The target was a cutinase from a Sordariomycetes fungus, an enzyme that breaks down the polyester coating of plants. The site was a largely nonpolar patch, part helix and part loop, with polar residues around it. The binder was a 113-residue nanobody, numbered here sequentially along its chain. All structures and outcomes below are computer predictions, with no experimental test behind them.

Target sequence: MKTAAITTALLAALAAANPIEVRQASGCKAFTLLFARGTTEMGTLGSVVGPSLQTNTQSALGADQVTVEGVSYPADMGGIMSESTGSGPGSVAMANQANSWLQKCPSTKLILTGYSQGGMVVHNAAKKLSGKPIVAAVTFGDPFKGQAVTGVATGKFKSFCATGDSVCSAGGCASSGGCTSTSASGHIGYGSDTKAAASFIKTAVA

Starting nanobody: DVQLQASGGGSVQAGGSLRLSCVASQNVSKFYFSGWYRQVPGSQRERVALIHLDMTDYAGSVEGRFTISRDNAKNSIYLQMNNLKPEDSAVYYCRAFDGRNYWGQGTQVTVSS

In silico complex, binder last:
């Protein structure tokens, strides 16, 4: 019986696999969130912020609306010194990954995020991405908390700084949409802020 | 603004020891990192040691011989230098960072053979 060929053509409407995956053909999503992890964290998303930020952002925006990618950089002690001067391996990597996504997906909008050293990476990478569509930025335990993120309005930047986290104690909160944190464990407790971060991002990109 | 005052340099024979001190005008626990750098005339400053939270990092040429530490009660960052070599002769600078960079004025270390 020749029903298998007809079923395949009609299973294009079961293209339930196909229509539900319309954007799979391009691999592009409305938003690209880049996350720079903290010093000595493993992988690209680390353990303190990245994994729960991924989960909560995908929940808030829809997993079909946002690509979440960790920045591939050493996140080592040498990078702390380099980024403190305005550029280092992390900010170069974030800028390169952002530009690669924009080349592949010209309509995507960037969300730059980072924890600890990764917070400095966000500020430094944004300077390398002048004129690019950065629609939100979020940092956690950020030594540059007191500085604006280039190309990101104050209301589109949020920097979480826990009471008692000396890493981000300087510079005040005037350059961001506020810096209140629910972290009970200072510099290592920012996982508790990722739901609020995702809500902020949803509002910022709406 | 933060001020750093480095001291403890001097002349010593090879194999000797010195301890450098850097006193800060604010609580040293508020620095994201602190460190020691050194410079010989005609060269760029090079990193010797870094302290960040509970972690330390050293240049390969000094590892095992130098120890960076801090004392929050004295607002001080130290560099203990043991088994000194003539190639360790330089001006040593302390550095601190809290979102802005601060440098001490330097202290001379001279190691004779």
């Amino acid at each position: 019986m020749k029903t298998a060929a007809i079923t395949t053509a009609l299973l294009a409407a079961l293209a339930a696999a196909n229509p539900i995956e319309v954007r799979q053909a391009s691999g592009c999503k409305a938003f690209t969130l880049l996350f720079a992890r903290g010093t000595t964290e493993m992988g690209t998303l680390g353990s303190v912020v990245g994994p729960s930020l991924q989960t909560n952002t995908q929940s808030a925006l829809g997993a079909d609306q946002v690509t979440v990618e960790g920045v591939s950089y050493p996140a080592d002690m040498g990078g702390i010194m380099s980024e403190s001067t305005g550029s280092g391996p992390g900010s170069v990597a974030m800028a390169n990954q952002a530009n690669s996504w924009l080349q592949k997906c010209p309509s995507t909008k960037l969300i730059l995020t980072g924890y600890s050293q990764g917070g400095m990476v966000v500020h430094n990478a944004a300077k390398k991405l002048s004129g690019k569509p950065i629609v939100a930025a979020v940092t956690f335990g950020d030594p540059f908390k007191g500085q604006a993120v280039t190309g990101v309005a104050t209301g589109k930047f949020k920097s979480f700084c826990a009471t008692g986290d000396s890493v981000c104690s300087a510079g005040g909160c005037a350059s961001s949409g506020g810096c209140t944190s629910t972290s009970a464990s200072g510099h290592i407790g920012y996982g508790s802020d990722t739901k609020a971060a995702a809500s902020f991002i949803k509002t910022a990109v709406a | 603004d933060v001020q750093l005052q480095a001291s403890g340099g001097g002349s010593v024979q090879a194999g000797g020891s010195l301890r450098l001190s850097c006193v800060a005008s604010q609580n040293v626990s508020k620095f994201y990192f602190s460190g020691w750098y050194r410079q010989v005339p005609g060269s760029q400053r090079e990193r010797v040691a870094l302290i960040h939270l509970d972690m330390t990092d050293y240049a390969g040429s000094v590892e095992g011989r130098f120890t960076i530490s801090r004392d929050n009660a004295k607002n001080s960052i130290y560099l203990q230098m043991n088994n000194l070599k003539p190639e360790d002769s330089a001006v040593y600078y302390c550095r601190a960072f809290d979102g802005r960079n601060y440098w001490g004025q330097g202290t001379q270390v001279t190691v004779s053979s």

At the start, the nanobody's CDR1 placed Y32 and F33 against the target's helical I80, with Y32 also reaching the loop residues P143 and V167. CDR2 lay over the target's M77 and M81, while CDR3 met its S84, M120 and F144. Every edit below was made in the nanobody, and each design was built on and compared with the best so far, called the reference.

The first design was D98->H in CDR3, where the aspartate only grazed the target's P143 and A170. The modelled interaction became much stronger. Histidine packed against A170, and the neighbouring F97 traded its contact with the target's M120 for P143. A mostly neutral ring probably suited this nonpolar spot better than a carboxylate, which is costly to shield from water. This design became the reference.

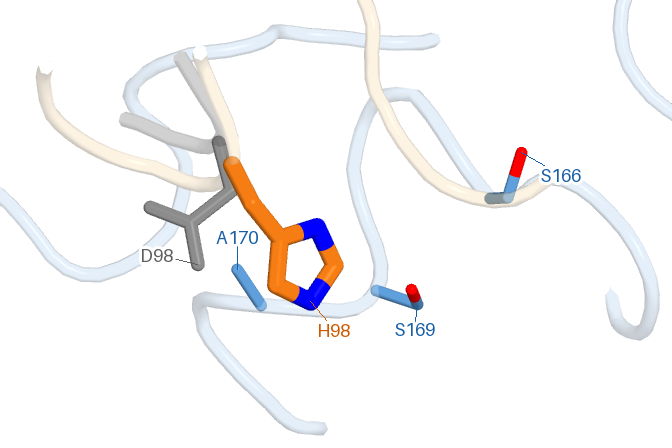
D98->H near the target's S166, S169 and A170, with the old side chain in gray, the new one in orange and target residues in blue. Each close-up shows one of several predicted models, with close polar atoms joined by dashes; a bond that most other predictions lack is treated as absent in the text.

Next came Y32->N + F33->Y in CDR1. Y32 had rested against the target's I80, M120, P143 and V167 and hydrogen-bonded to the Q117 backbone, while F33 touched I80 and S84. The modelled interaction was far weaker, and no reliable pose emerged. Putting a small polar amide among nonpolar residues was a plausible cause, though the edits were not separated.

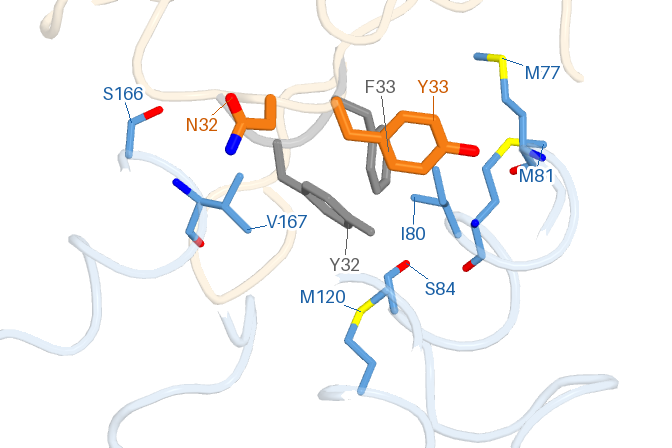
Y32->N + F33->Y laid onto the reference pose, with target residues including I80, S84, M120 and V167.

Y32->L + F97->S changed that same tyrosine along with the CDR3 phenylalanine that lay against the target's S84, P143 and F144. The modelled interaction weakened sharply, leaving the nanobody without a dependable placement. Leucine keeps the hydrophobic character but lacks a flat ring, and serine offers little packing surface, so either edit could have contributed.

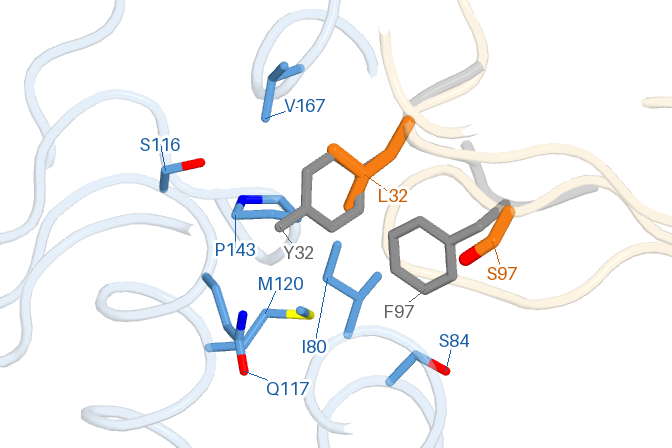
Y32->L + F97->S overlaid on the reference pose, near the target's I80, S84, M120 and P143.

S29->R altered a CDR1 serine that just brushed the target's S166. The strength of the modelled interaction hardly moved, and the reference stayed. R29 hydrogen-bonded to S166 through its backbone, which suggests that the long charged side chain itself added little.

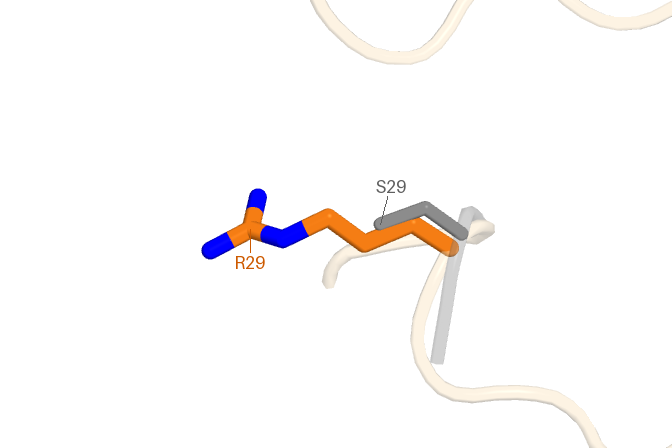
S29->R, with no target residue close enough to be drawn.

G99->A added a methyl group in CDR3, where glycine skimmed the target's P143, F144, Q147 and A170. The result was a weaker modelled interaction. Alanine made the same light contacts, so these did not explain the loss. The loop may have needed a backbone shape that comes more easily to glycine.

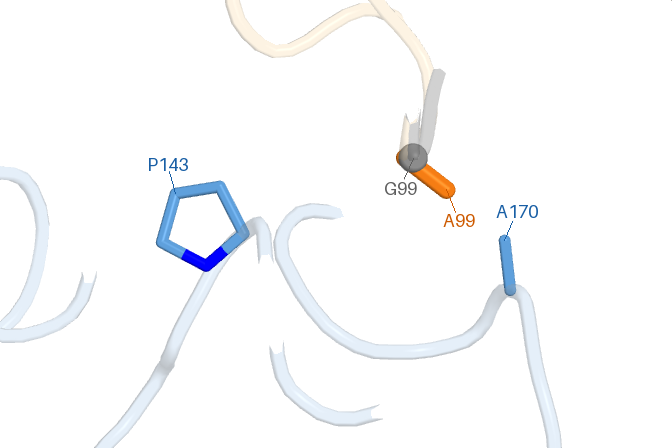
G99->A beside the target's P143 and A170.

Y32->I + R95->H replaced the tyrosine spanning the target's I80, M120, P143 and V167, and a CDR3 arginine that hydrogen-bonded to S84. Here the modelled interaction weakened. I32 held on to P143 and V167 but lost I80, M120 and the Q117 bond, while H95 only grazed M81. The nanobody's F33 and Y37 gained contact with M81 without making up the difference. Isoleucine may have been too short to bridge helix and loop, although the second edit clouded that reading.

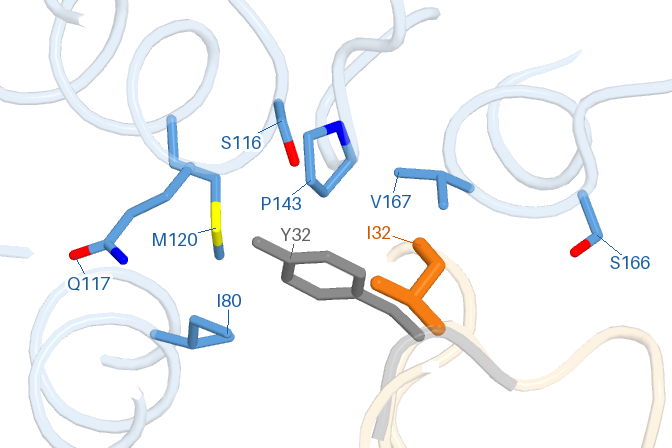
Y32->I among target residues including I80, M120, P143 and V167.

Y32->K changed the tyrosine alone, at its seat among the target's I80, M120, P143 and V167. The modelled interaction became far weaker, with no trustworthy pose. This loss could be assigned to position 32, and it probably reflected the cost of swapping a well-packed ring for a flexible, charged chain in nonpolar surroundings.

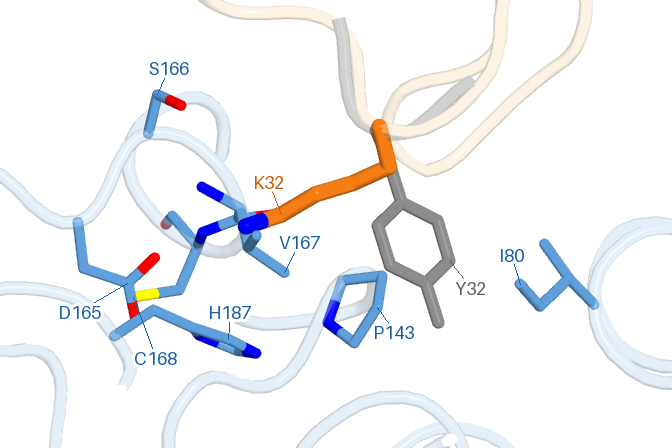
Y32->K laid onto the reference pose, near the target's I80, P143, V167 and H187.

Y32->F + H52->Y removed the hydroxyl from that tyrosine, which was bonded to the target's Q117, and enlarged a CDR2 histidine that rested on M77 and I80. The modelled interaction stayed about as strong, and neither edit was kept. F32 preserved the tyrosine's packing without the hydrogen bond. Y52 added packing and a hydrogen bond to the target's T39, while nearby contacts, including that of the nanobody's L50 with M77, dropped away. The ring at 32 seemed to matter more than its hydroxyl, though the edits could have offset each other.

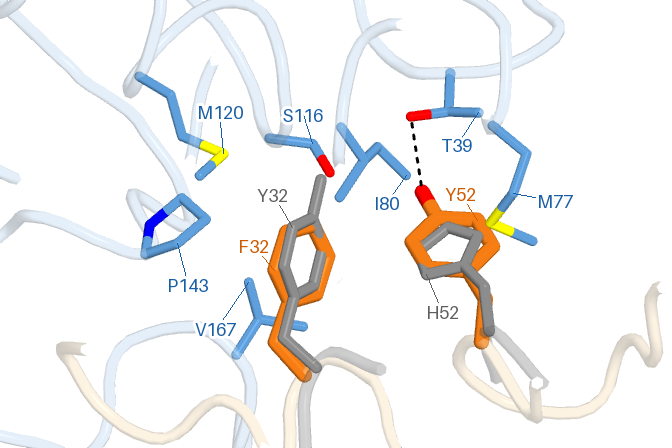
Y32->F + H52->Y, with target residues including T39, M77, I80 and P143.

H52->I placed a branched hydrocarbon where the histidine had touched the target's M77 and I80. This strengthened the modelled interaction, and the design became the reference. I52 packed against M77 and M81, while the nanobody's F33 reached M81 and its L53 reached V167. The two methionines likely favored a less polar partner. The gain came even though Y32 lost its bond to Q117, another hint that this bond was dispensable.

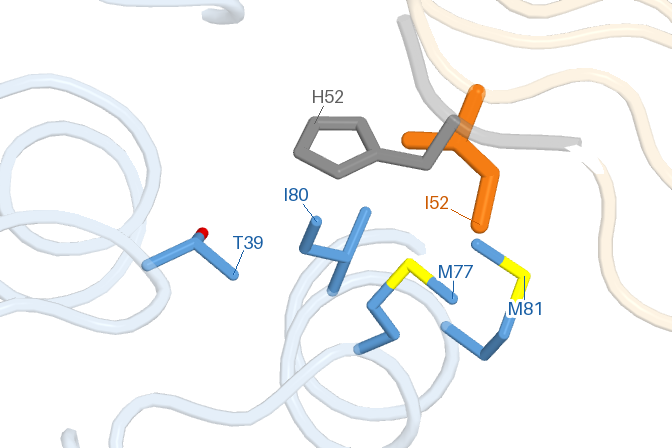
H52->I beside the target's T39, M77, I80 and M81.

In F33->Y + R95->K, the old phenylalanine lay on the target's I80, M81 and S84, and the old arginine hydrogen-bonded to S84. There was no appreciable change in the modelled interaction, so the reference stood. Y33 kept the ring's contacts and took over the bond to S84, while K95 merely brushed T85. One hydrogen bond may simply have replaced another. Tyrosine's tolerance here also pointed to Y32->N as the likelier problem in the earlier pairing.

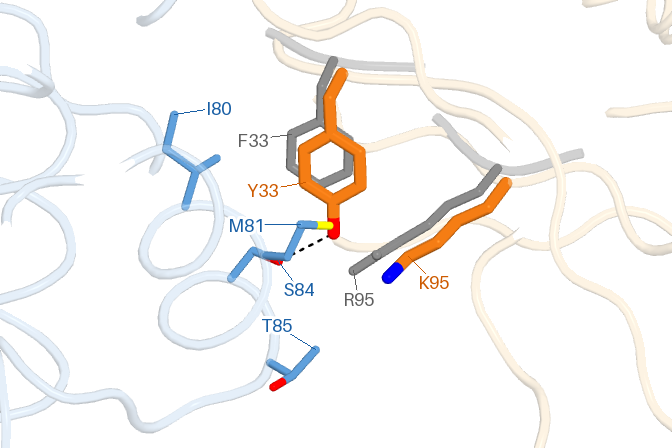
F33->Y + R95->K near the target's I80, M81, S84 and T85.

Y32->F + L53->E changed the tyrosine packed on the target's I80, M120, P143 and V167, together with a CDR2 leucine that also touched V167. A large drop in the strength of the modelled interaction followed. F32 lost M120, and E53 left V167 and only grazed H187. Since F32 had been tolerated in another pairing, the charge introduced beside a nonpolar valine was the stronger suspect, though it was never tried alone.

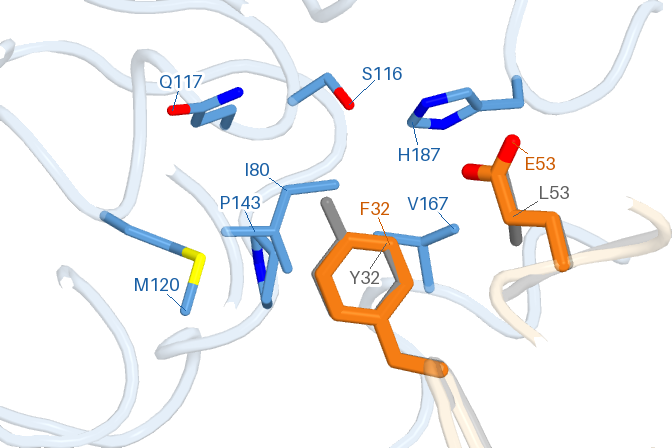
Y32->F + L53->E, with target residues including I80, M120, V167 and H187.

F33->L exchanged the ring lying across the target's I80, M81 and S84 for a smaller aliphatic side chain. The modelled interaction came out much weaker. Leucine reached only M81, and new contacts from the nanobody's I52 and D57 did not compensate. Being hydrophobic was apparently not enough, and covering this helix seemed to take the breadth of an aromatic ring.

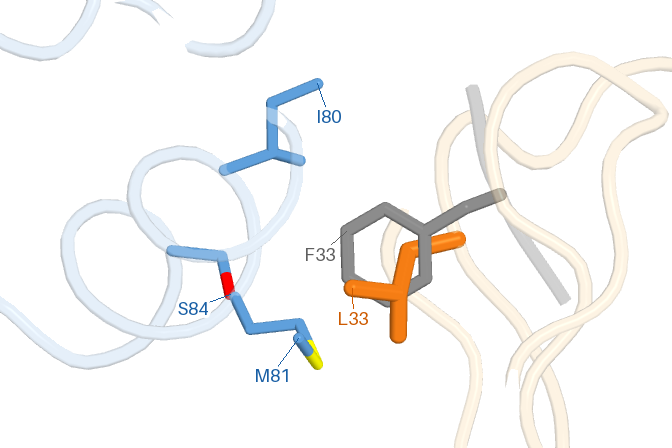
F33->L beside the target's I80, M81 and S84.

I52->M + F97->Q replaced the isoleucine on the target's M77 and M81 and the phenylalanine on its S84, P143 and F144. The modelled interaction weakened greatly, and no convincing pose was found. Methionine keeps the nonpolar character, so losing the F97 ring looked the likelier cause. That would agree with the design containing F97->S, but neither design isolated the position.

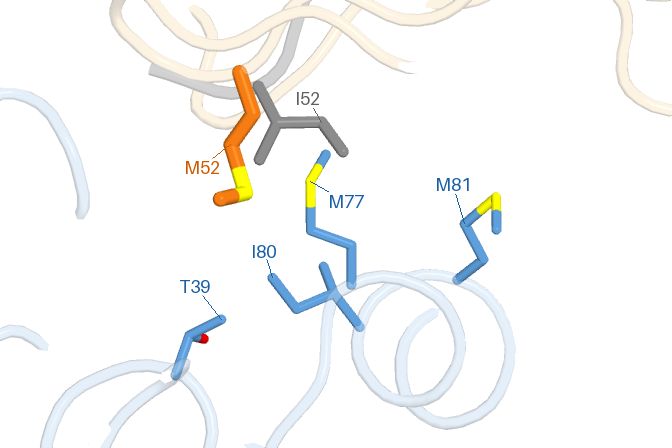
I52->M near the target's T39, M77, I80 and M81.

K30->N + R95->N removed two positive charges: a CDR1 lysine lightly touching the target's S166 and S169, and the arginine bonded to S84. The modelled interaction grew stronger, making this the new reference. N30 remained at the fringe, and N95 had no lasting contact with the target. Elsewhere, the nanobody's N101 gained a hydrogen bond to S84 and its I52 packed on I80. Shedding long charged chains may have let the neighbours settle, but neither edit could be credited alone.

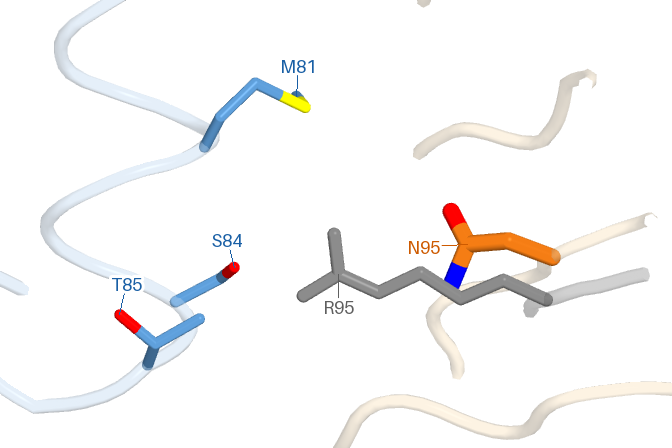
R95->N near the target's M81, S84 and T85.

I52->W + H98->Y put larger rings in place of the isoleucine on the target's M77 and I80 and the histidine on its S169 and A170. The modelled interaction was essentially unchanged, and the edits were not kept. W52 extended to T39, V167 and H187, but the nanobody's L53 lost V167, and Y98 retained only A170. The extra bulk may have redistributed the packing more than it improved it.

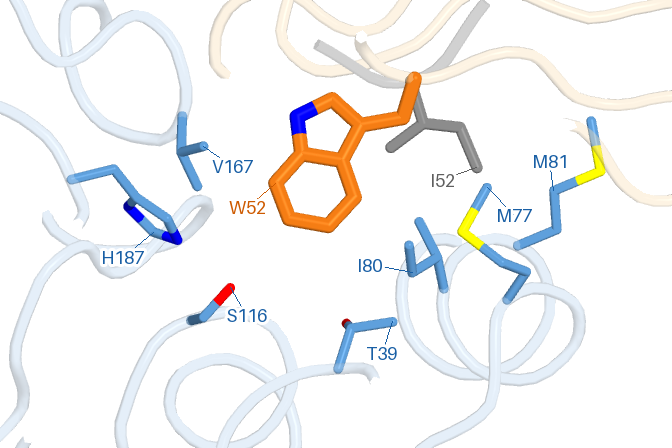
I52->W among target residues including T39, M77, I80, V167 and H187.

The best design overall carried K30->N + H52->I + R95->N + D98->H. Its modelled interaction was much stronger than that of the starting nanobody, and its interface was predicted with confidence.

Final nanobody: DVQLQASGGGSVQAGGSLRLSCVASQNVSNFYFSGWYRQVPGSQRERVALIILDMTDYAGSVEGRFTISRDNAKNSIYLQMNNLKPEDSAVYYCNAFHGRNYWGQGTQVTVSS

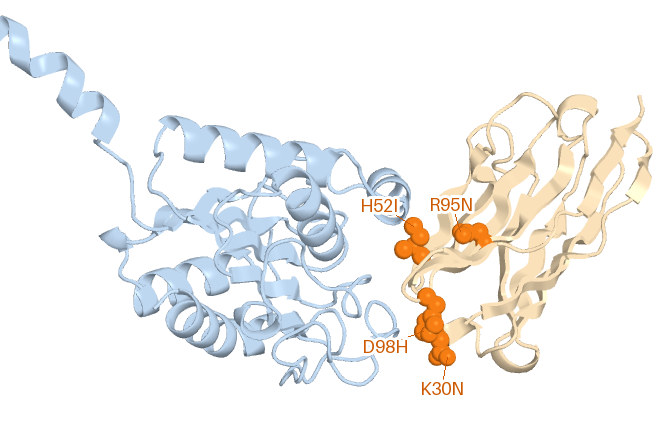
The final complex, with the target in pale blue, the nanobody in pale orange and the side chains that differ from the start as orange spheres.

For this target, the predictions favor a binder built around aromatic rings. The nanobody's position 32 bridges the target's I80 to P143 and V167, and position 33 covers I80, M81 and S84, with tyrosine or phenylalanine apparently tolerated at either. F97, against the target's P143 and F144, also looks worth keeping, though that evidence comes from paired edits.

Around these rings, the predictions favor a nonpolar residue such as isoleucine at 52 for the target's M77, leucine at 53 for V167, histidine over aspartate at 98 beside A170, and glycine at 99. Asparagines at 30 and 95 are favored as a pair, with N101 supplying the hydrogen bonds to the target's S84. The changes to avoid are shrinking the central rings and putting charge against the nonpolar patch, while extra hydrogen bonds or bulk at the rim brought no clear predicted gain.